Scientist: Which surface of the target does this nanobody cover? The target is a DUF302 domain-containing protein from Rhizobium jaguaris.

Target sequence: MGYYFSKTIACSFDEAIKRTTEALKKAGFGIITEIDVKETLKQKLNVDFRNYHILGACNPMMAREALEIEDKIGTMLPCNVIVQDAGDGKIEIAAIDPVASMQAVDNPALRDPAGKIRAMLQTVVDEI

Starting nanobody: EVQLVESGGGLVQAGGSLRLSCVASGILDKDAVLAWYRQPPGNERDWVATIVLIFPAYADSVKGRFTVSRDNAKNTLYLQMNSLEPEDTATYYCWDILSQIWGQGTLVTVSS

Computed backbone of the complex, before any changes:
């Protein structure tokens, strides 16, 4: 059982970020966090790392619902989508599968919201 | 089963305004995300706007001119289009991301 959906595309890293950001907006997600892993590792450890971004995507209706159902679920929010260099002129985009991540949470009321977010993120990945 | 019906399209002169409506009928999920797309003649379908609660997002080409809003009591999505340009000529569609259902579209023609 996997914990993500992914797609590999042939384009520049910057174009992949643009396309991922637009697909998320179209599907009703805002990006509320962004981590540039390459830059962070260079600054903190002086280590060269491949292009790798972590984007925190949030649908505010569903985030509010999840927090009302399970007040500590914020430890698993927002939904992360990564964009990373896959070599050979290709870029990989992967989105969390929230049904898989929520299995650690013993609260069955989360199943329906998690399933809806899964479907929306699958649509995002398919459309990139 | 959900059906989406757009209305409010028509012929308008450049600089004019129109308001489009998309009425959802049938059983619409309470968390449905509705969006506007448009298809210019002879071109592919382009995203226009999405709204989640009170938080809109817009394509760059319409930002500042178009306003999306939603009336949940009426299951209706609106698109207020101001300062229309000939490039806005298209068939406008409503889309529900969860069900993957499209409306049949409403034609907007902007003459110069």

Colleague: It covers a mostly helical patch running from Lys25 to Gly28, Pro60 to Glu65, and Lys116 to Thr123, where methionines lie among charged side chains. Numbering is sequential along each chain, with no antibody scheme. All structures and binding outcomes here are computed, not measured.

Scientist: The binder's Thr50 hydrogen-bonds to the backbone of target Lys26, and Leu53, also in CDR2, rests on target Met61. Is Thr50Glu with Leu53Ala a gain, a loss or neutral for binding?

Colleague: A large predicted loss, so the start remains the parent sequence, the one edits build on. No reliable pose emerges. Glutamate may be too long and charged to sit against that backbone, but either edit could be responsible.

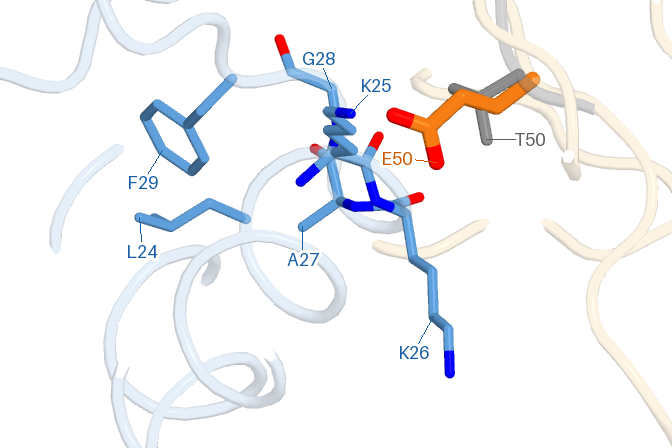
Thr50Glu laid onto the earlier pose near target Lys25, Lys26 and Ala27, with the old side chain gray, the new orange and target residues blue. Only one of the repeated predictions is pictured each time, with dashes for its possible hydrogen bonds; a bond that most other predictions lack is treated as absent in the text.

Scientist: In CDR1, Asp31 touches target Met62 and forms a salt bridge with Lys116, close to Glu65. In CDR2, Leu53 meets Met61 and Ala57 has no steady partner. Which binds more strongly, the parent sequence or Asp31Leu, Leu53Gly and Ala57Asn together?

Colleague: The variant is predicted to be far stronger, and all three edits carry forward. Leu31 lies against target Met61, Met62 and Glu65, while Gly53 only grazes Met61. Asn57 hydrogen-bonds to the target backbone at Lys25 and Phe29. Covering methionines, easing repulsion and pairing with backbone could all contribute.

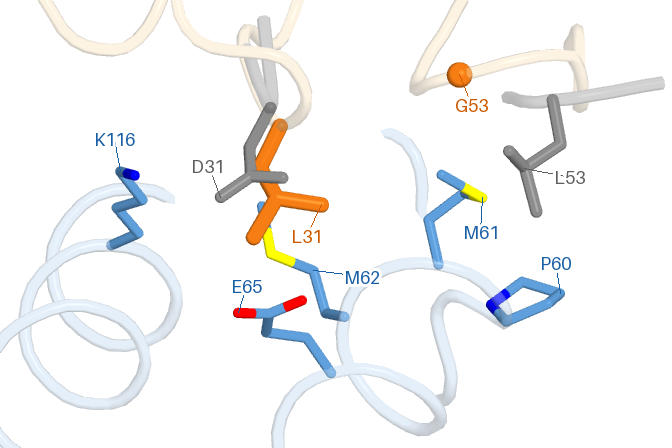
Asp31Leu and Leu53Gly beside target Pro60, Met61, Met62, Glu65 and Lys116.

Scientist: Val33 in CDR1 now touches target Met120. How does Val33Tyr change affinity?

Colleague: It is predicted to lower it sharply, so valine stays. The variant has no dependable pose; a plausible reading is that the ring needs more room than this spot offers.

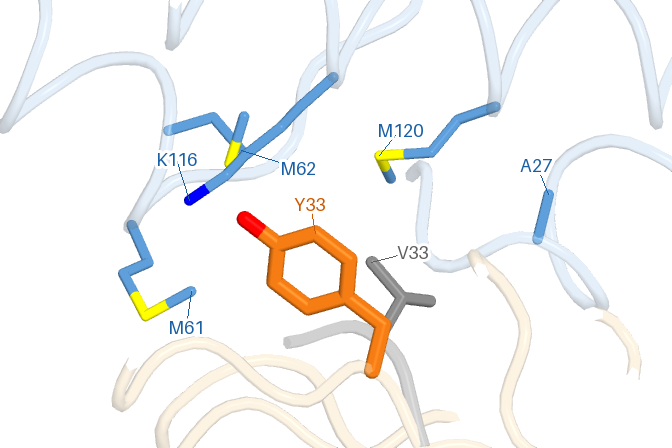
Val33Tyr among target Ala27, Met61, Met62, Lys116 and Met120.

Scientist: Phe55 in CDR2 lies against target Pro60 and Met61. How would you label Phe55Tyr?

Colleague: A predicted gain, and it joins the parent sequence. Tyr55 keeps Pro60 but no longer meets Met61. The hydroxyl might suit a partly exposed position, though the contacts don't explain the improvement.

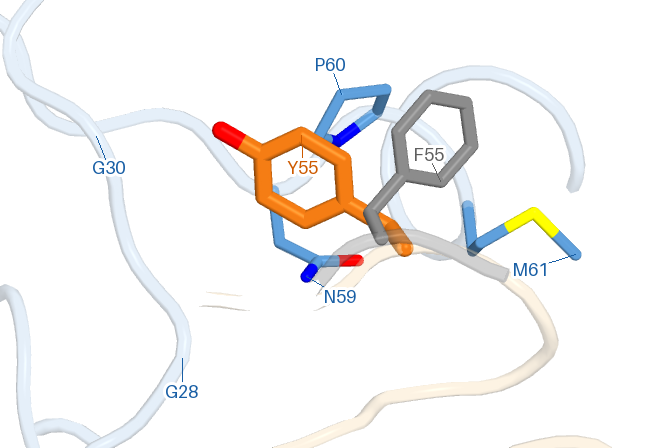
Phe55Tyr near target Asn59, Pro60 and Met61.

Scientist: Binder Leu31 covers target Met61, Met62 and Glu65, Thr50 bonds to Lys26, and the backbone of CDR2's Tyr58 bonds to Lys25. Where does Leu31Tyr with Thr50Ser and Tyr58Trp rank?

Colleague: Far below the parent sequence in predicted binding. Tyr31 hydrogen-bonds to Glu65 and reaches target Pro113 and Lys116, but leaves Met61. Ser50 keeps its bond, Trp58 only brushes Lys25, and binder Asn57 loses its bonds to the target backbone. Those losses may outweigh the additions, though no single edit can be blamed.

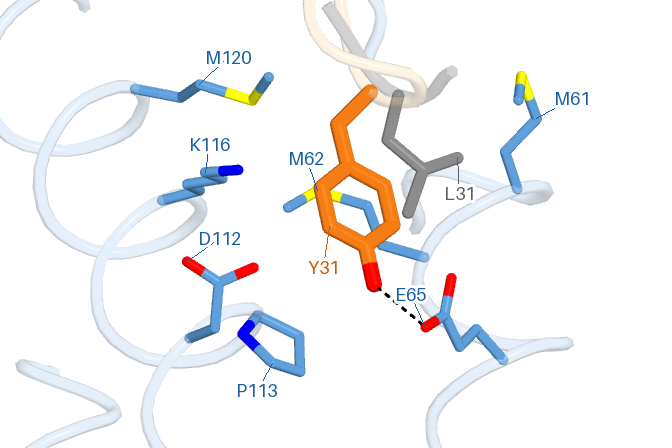
Leu31Tyr with target Met61, Met62, Glu65, Pro113 and Lys116.

Scientist: In CDR2, Ile54 touches target Met61, Tyr55 touches Pro60, and Tyr58 bonds to Lys25. What do Ile54Phe, Tyr55His and Tyr58Ala do to affinity?

Colleague: Modelled affinity drops steeply. Neither Phe54 nor His55 holds a steady contact, Ala58 hardly reaches Lys25, and binder Asn57 loses its bond to target Phe29. Binder Val52 gains contacts, but apparently cannot make up for the loosened loop.

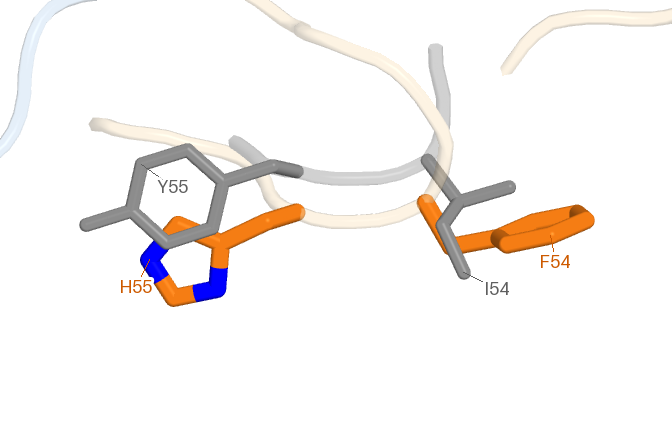
Tyr55His and Ile54Phe, with the old binder laid onto the new pose and no target residue near enough to draw.

Scientist: Ile54 and Tyr55 still meet target Met61 and Pro60, and Ile97 in CDR3 meets Thr123. Gain, loss or neutral for Ile54Val, Tyr55Asn and Ile97Val?

Colleague: A predicted loss. Asn55 and Val97 keep their partners, while Val54 only skims Met61. All three side chains shrink, so thinner packing is a likely cause.

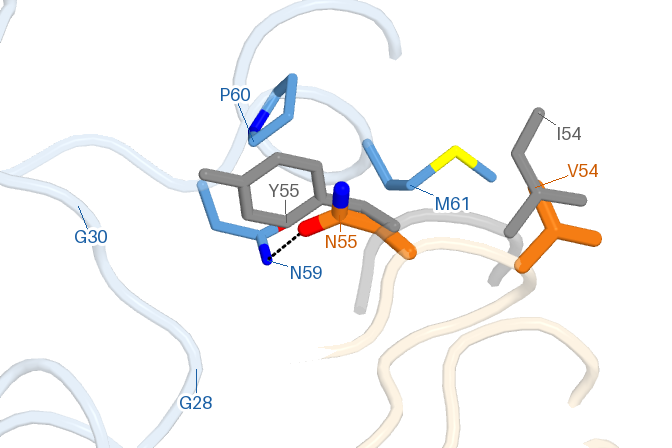
Tyr55Asn and Ile54Val near target Asn59, Pro60 and Met61.

Scientist: Binder Gly53 scarcely reaches target Met61. Which is stronger, Gly53Ile or the parent sequence?

Colleague: The parent sequence, by a wide predicted margin. Ile53 does settle against Met61, but binder Leu31 loses its contact there. The two may compete for that methionine, or the loop may need glycine's backbone freedom.

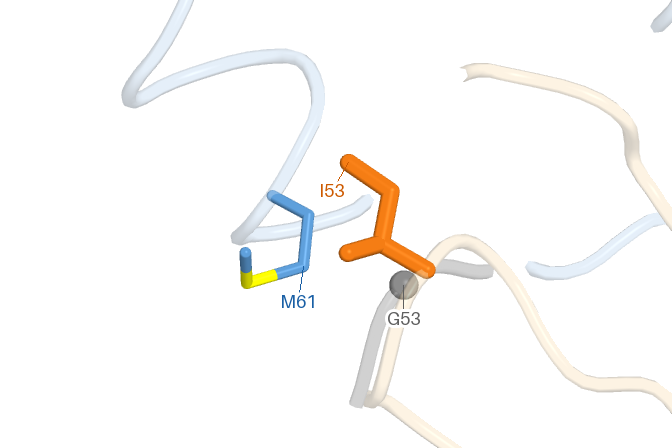
Gly53Ile beside target Met61.

Scientist: With binder Tyr55 on target Pro60 and Ile97 on Thr123, how do Tyr55Trp and Ile97Gln affect affinity?

Colleague: They are expected to lower it greatly. Trp55 stays on Pro60 and Gln97 shifts to target Met120, while the binder's Val33 loses Met120 and its Val52 loses target Asn59. A polar amide may suit that methionine poorly, or the larger ring may displace CDR2.

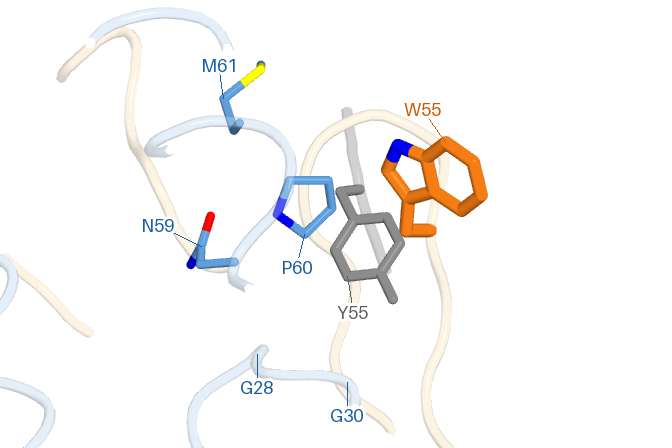
Tyr55Trp near target Gly28, Asn59, Pro60 and Met61.

Scientist: In CDR1, Lys30 grazes target Glu65, and Leu31 covers Met61, Met62 and Glu65. What label fits Lys30Glu with Leu31Tyr?

Colleague: A large loss in computed binding. Glu30 just brushes Met61, Tyr31 again gives up that methionine, and binder Asn57 loses its bond to target Phe29. Tyrosine may fit less well than leucine, and an added acid near Glu65 could also hurt.

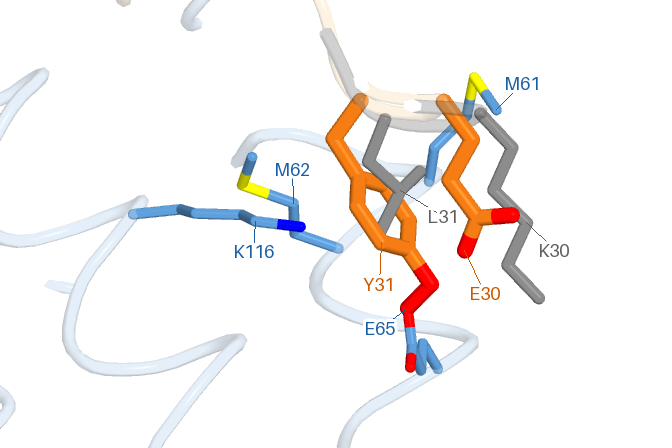
Leu31Tyr and Lys30Glu with target Met61, Met62, Glu65 and Lys116.

Scientist: Asp29 in CDR1 forms a salt bridge with target Lys116 but sits near the like charge of Asp112. How does Asp29Ser rank?

Colleague: The parent sequence is predicted to bind much more strongly. Ser29 hydrogen-bonds to Lys116, and binder Leu31 slips off target Met62. This lone edit suggests that the salt bridge is worth more than relief from the nearby repulsion.

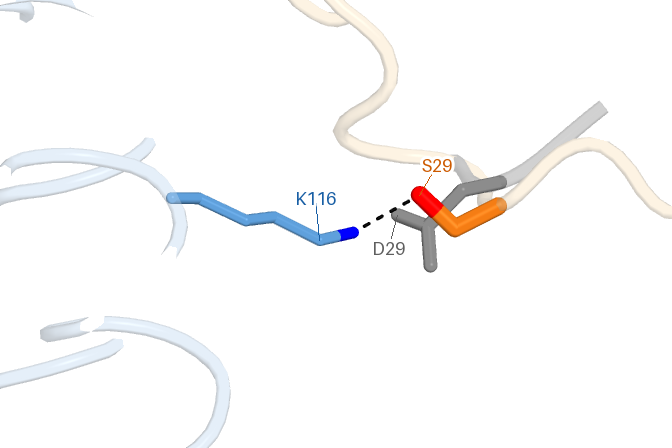
Asp29Ser beside target Lys116.

Scientist: Gln100 in CDR3 now makes only glancing contact with target Thr123. How does Gln100Asp change affinity?

Colleague: Predicted affinity is about the same, and glutamine stays. Asp100 has no steady partner, while binder Leu98 picks up target Met120. Position 100 seems to contribute little.

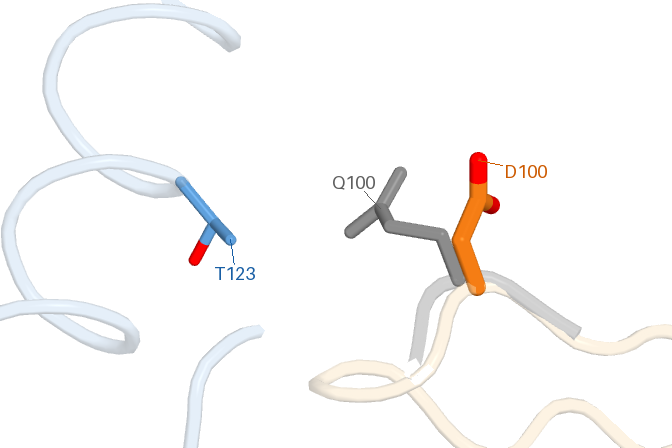
Gln100Asp near target Thr123.

Scientist: Binder Leu31 covers target Met61, Met62 and Glu65, Val52 in CDR2 touches Asn59 and Met62, and Gln100 grazes Thr123. Is Leu31His with Val52Gln and Gln100Glu a gain, a loss or neutral?

Colleague: A heavy predicted loss. His31 hydrogen-bonds to target Glu65 and Lys116, Gln52 bonds to Asn59, and Glu100 finds no lasting contact. Meanwhile His31 leaves Met61, and the binder's Tyr55 and Asn57 lose Pro60 and Phe29, respectively. New hydrogen bonds may not repay the lost packing and the cost of stripping water from polar groups.

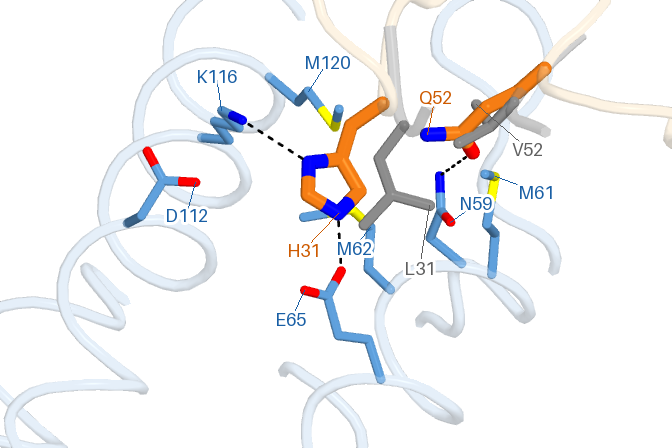
Leu31His and Val52Gln among target Asn59, Met61, Met62, Glu65 and Lys116.

Scientist: Leu31 has those same partners, and Leu98 in CDR3 leans on target Lys116. Which binds more strongly, Leu31Asp with Leu98Phe or the parent sequence?

Colleague: The predictions favor the parent sequence by far. Asp31 regains its salt bridge to Lys116, but abandons Met61 and Met62 and sits near the negative Glu65. Phe98 spreads over target Lys116, Ala119 and Met120. Uncovering the methionine pair is a plausible cause, although the phenylalanine's effect isn't isolated.

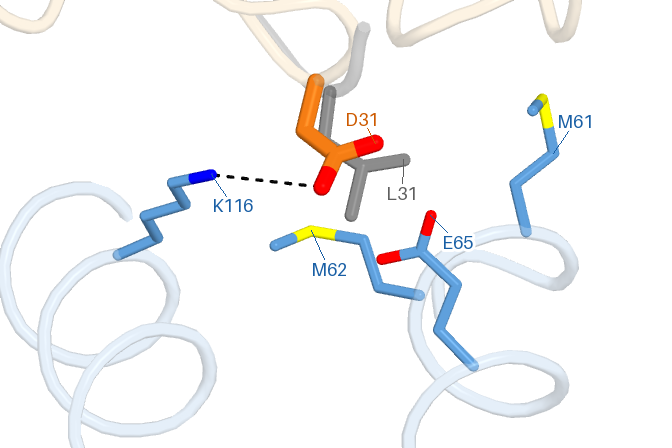
Leu31Asp with target Met61, Met62, Glu65 and Lys116.

Scientist: Binder Tyr55 rests on target Pro60, and Ile97 on Thr123. What happens to affinity with Tyr55Asp and Ile97Leu?

Colleague: It is predicted to rise, and both edits enter the parent sequence. Asp55 keeps Pro60 and adds a hydrogen bond to target Asn59. Leu97 reaches target Ala27, Ala119 and Met120 as well as Thr123. Branching farther from the backbone may help leucine fill that largely nonpolar patch, but either edit could supply the gain.

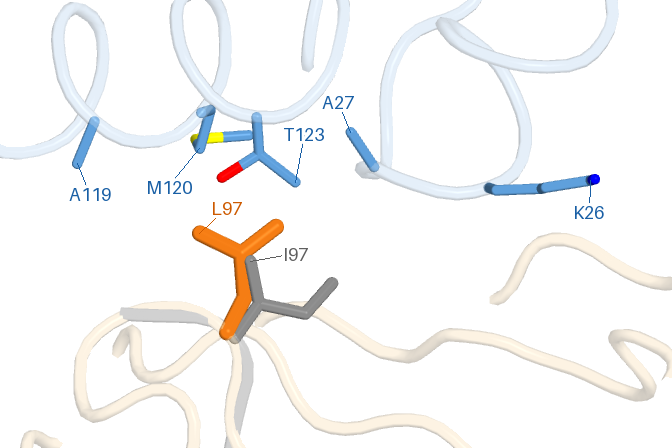
Ile97Leu among target Ala27, Ala119, Met120 and Thr123.

Scientist: Binder Ile54 lies against target Met61. How would you label Ile54Thr?

Colleague: Neutral in the predictions, so isoleucine stays. Thr54 hardly meets Met61. Elsewhere in the binder, Val52 gains target Met62 and Thr50 loses its packing against Lys26. Close contact from position 54 appears dispensable, or the shifts offset one another.

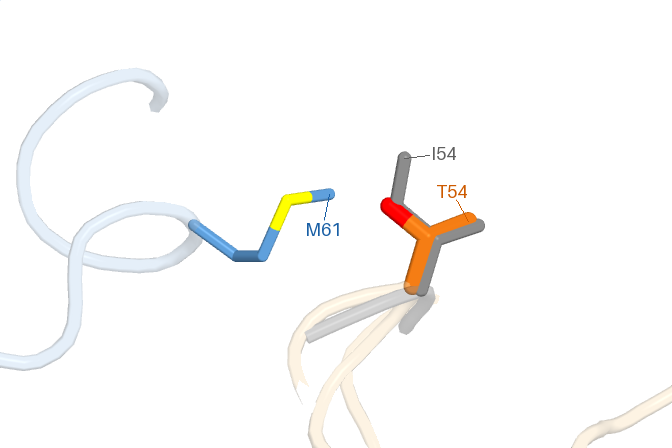
Ile54Thr beside target Met61.

Scientist: Binder Thr50 both nestles against target Lys26 and hydrogen-bonds to its backbone. How does Thr50Ser rank against the parent sequence?

Colleague: It is modelled as far weaker, with no trustworthy pose to inspect. Serine keeps the hydroxyl, and makes that bond in the earlier triple variant, so threonine's methyl group may matter for packing or for holding the hydroxyl in place.

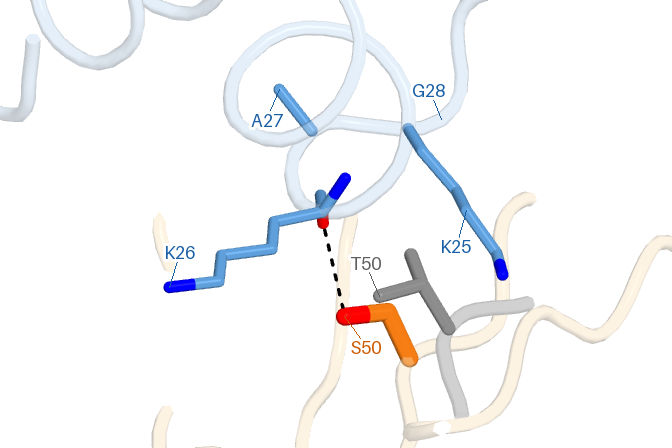
Thr50Ser near target Lys25, Lys26, Ala27 and Gly28.

Scientist: Which design comes out best overall?

Colleague: The one carrying Asp31Leu, Leu53Gly, Phe55Asp (by way of tyrosine), Ala57Asn and Ile97Leu. Its predicted binding is far better than the start's, and its interface is modelled with confidence.

Its sequence: EVQLVESGGGLVQAGGSLRLSCVASGILDKLAVLAWYRQPPGNERDWVATIVGIDPNYADSVKGRFTVSRDNAKNTLYLQMNSLEPEDTATYYCWDLLSQIWGQGTLVTVSS

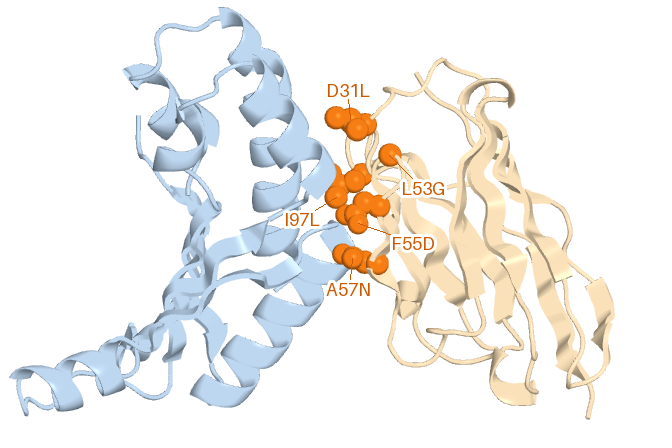
The whole final complex, with the target pale blue, the binder pale orange and side chains that differ from the start as orange spheres.

Scientist: So what does this target want from a binder?

Colleague: The predictions favor aliphatic side chains on its methionines: binder Leu31 over Met61 and Met62, Val33 on Met120, and Leu97 between Ala27, Ala119, Met120 and Thr123. They also favor short, well-placed polar groups. Binder Thr50 and Asn57 bond to the target backbone at Lys25, Lys26 and Phe29, Asp55 bonds to Asn59 while touching Pro60, and Asp29 pairs with Lys116. In the binder's framework, Trp47 lies against target Lys25 and Lys26, and Asp60 forms a salt bridge with Lys25, though no variant probes either.

Binder position 54 tolerates threonine, and position 100 aspartate. Single edits argue against tyrosine at 33, isoleucine in place of Gly53, and serine at 29 or 50. With less certainty, because the edits come in combinations, the predictions also disfavor polar or aromatic replacements for Leu31, glutamine at 97, and changes that pull Asn57 off the target backbone.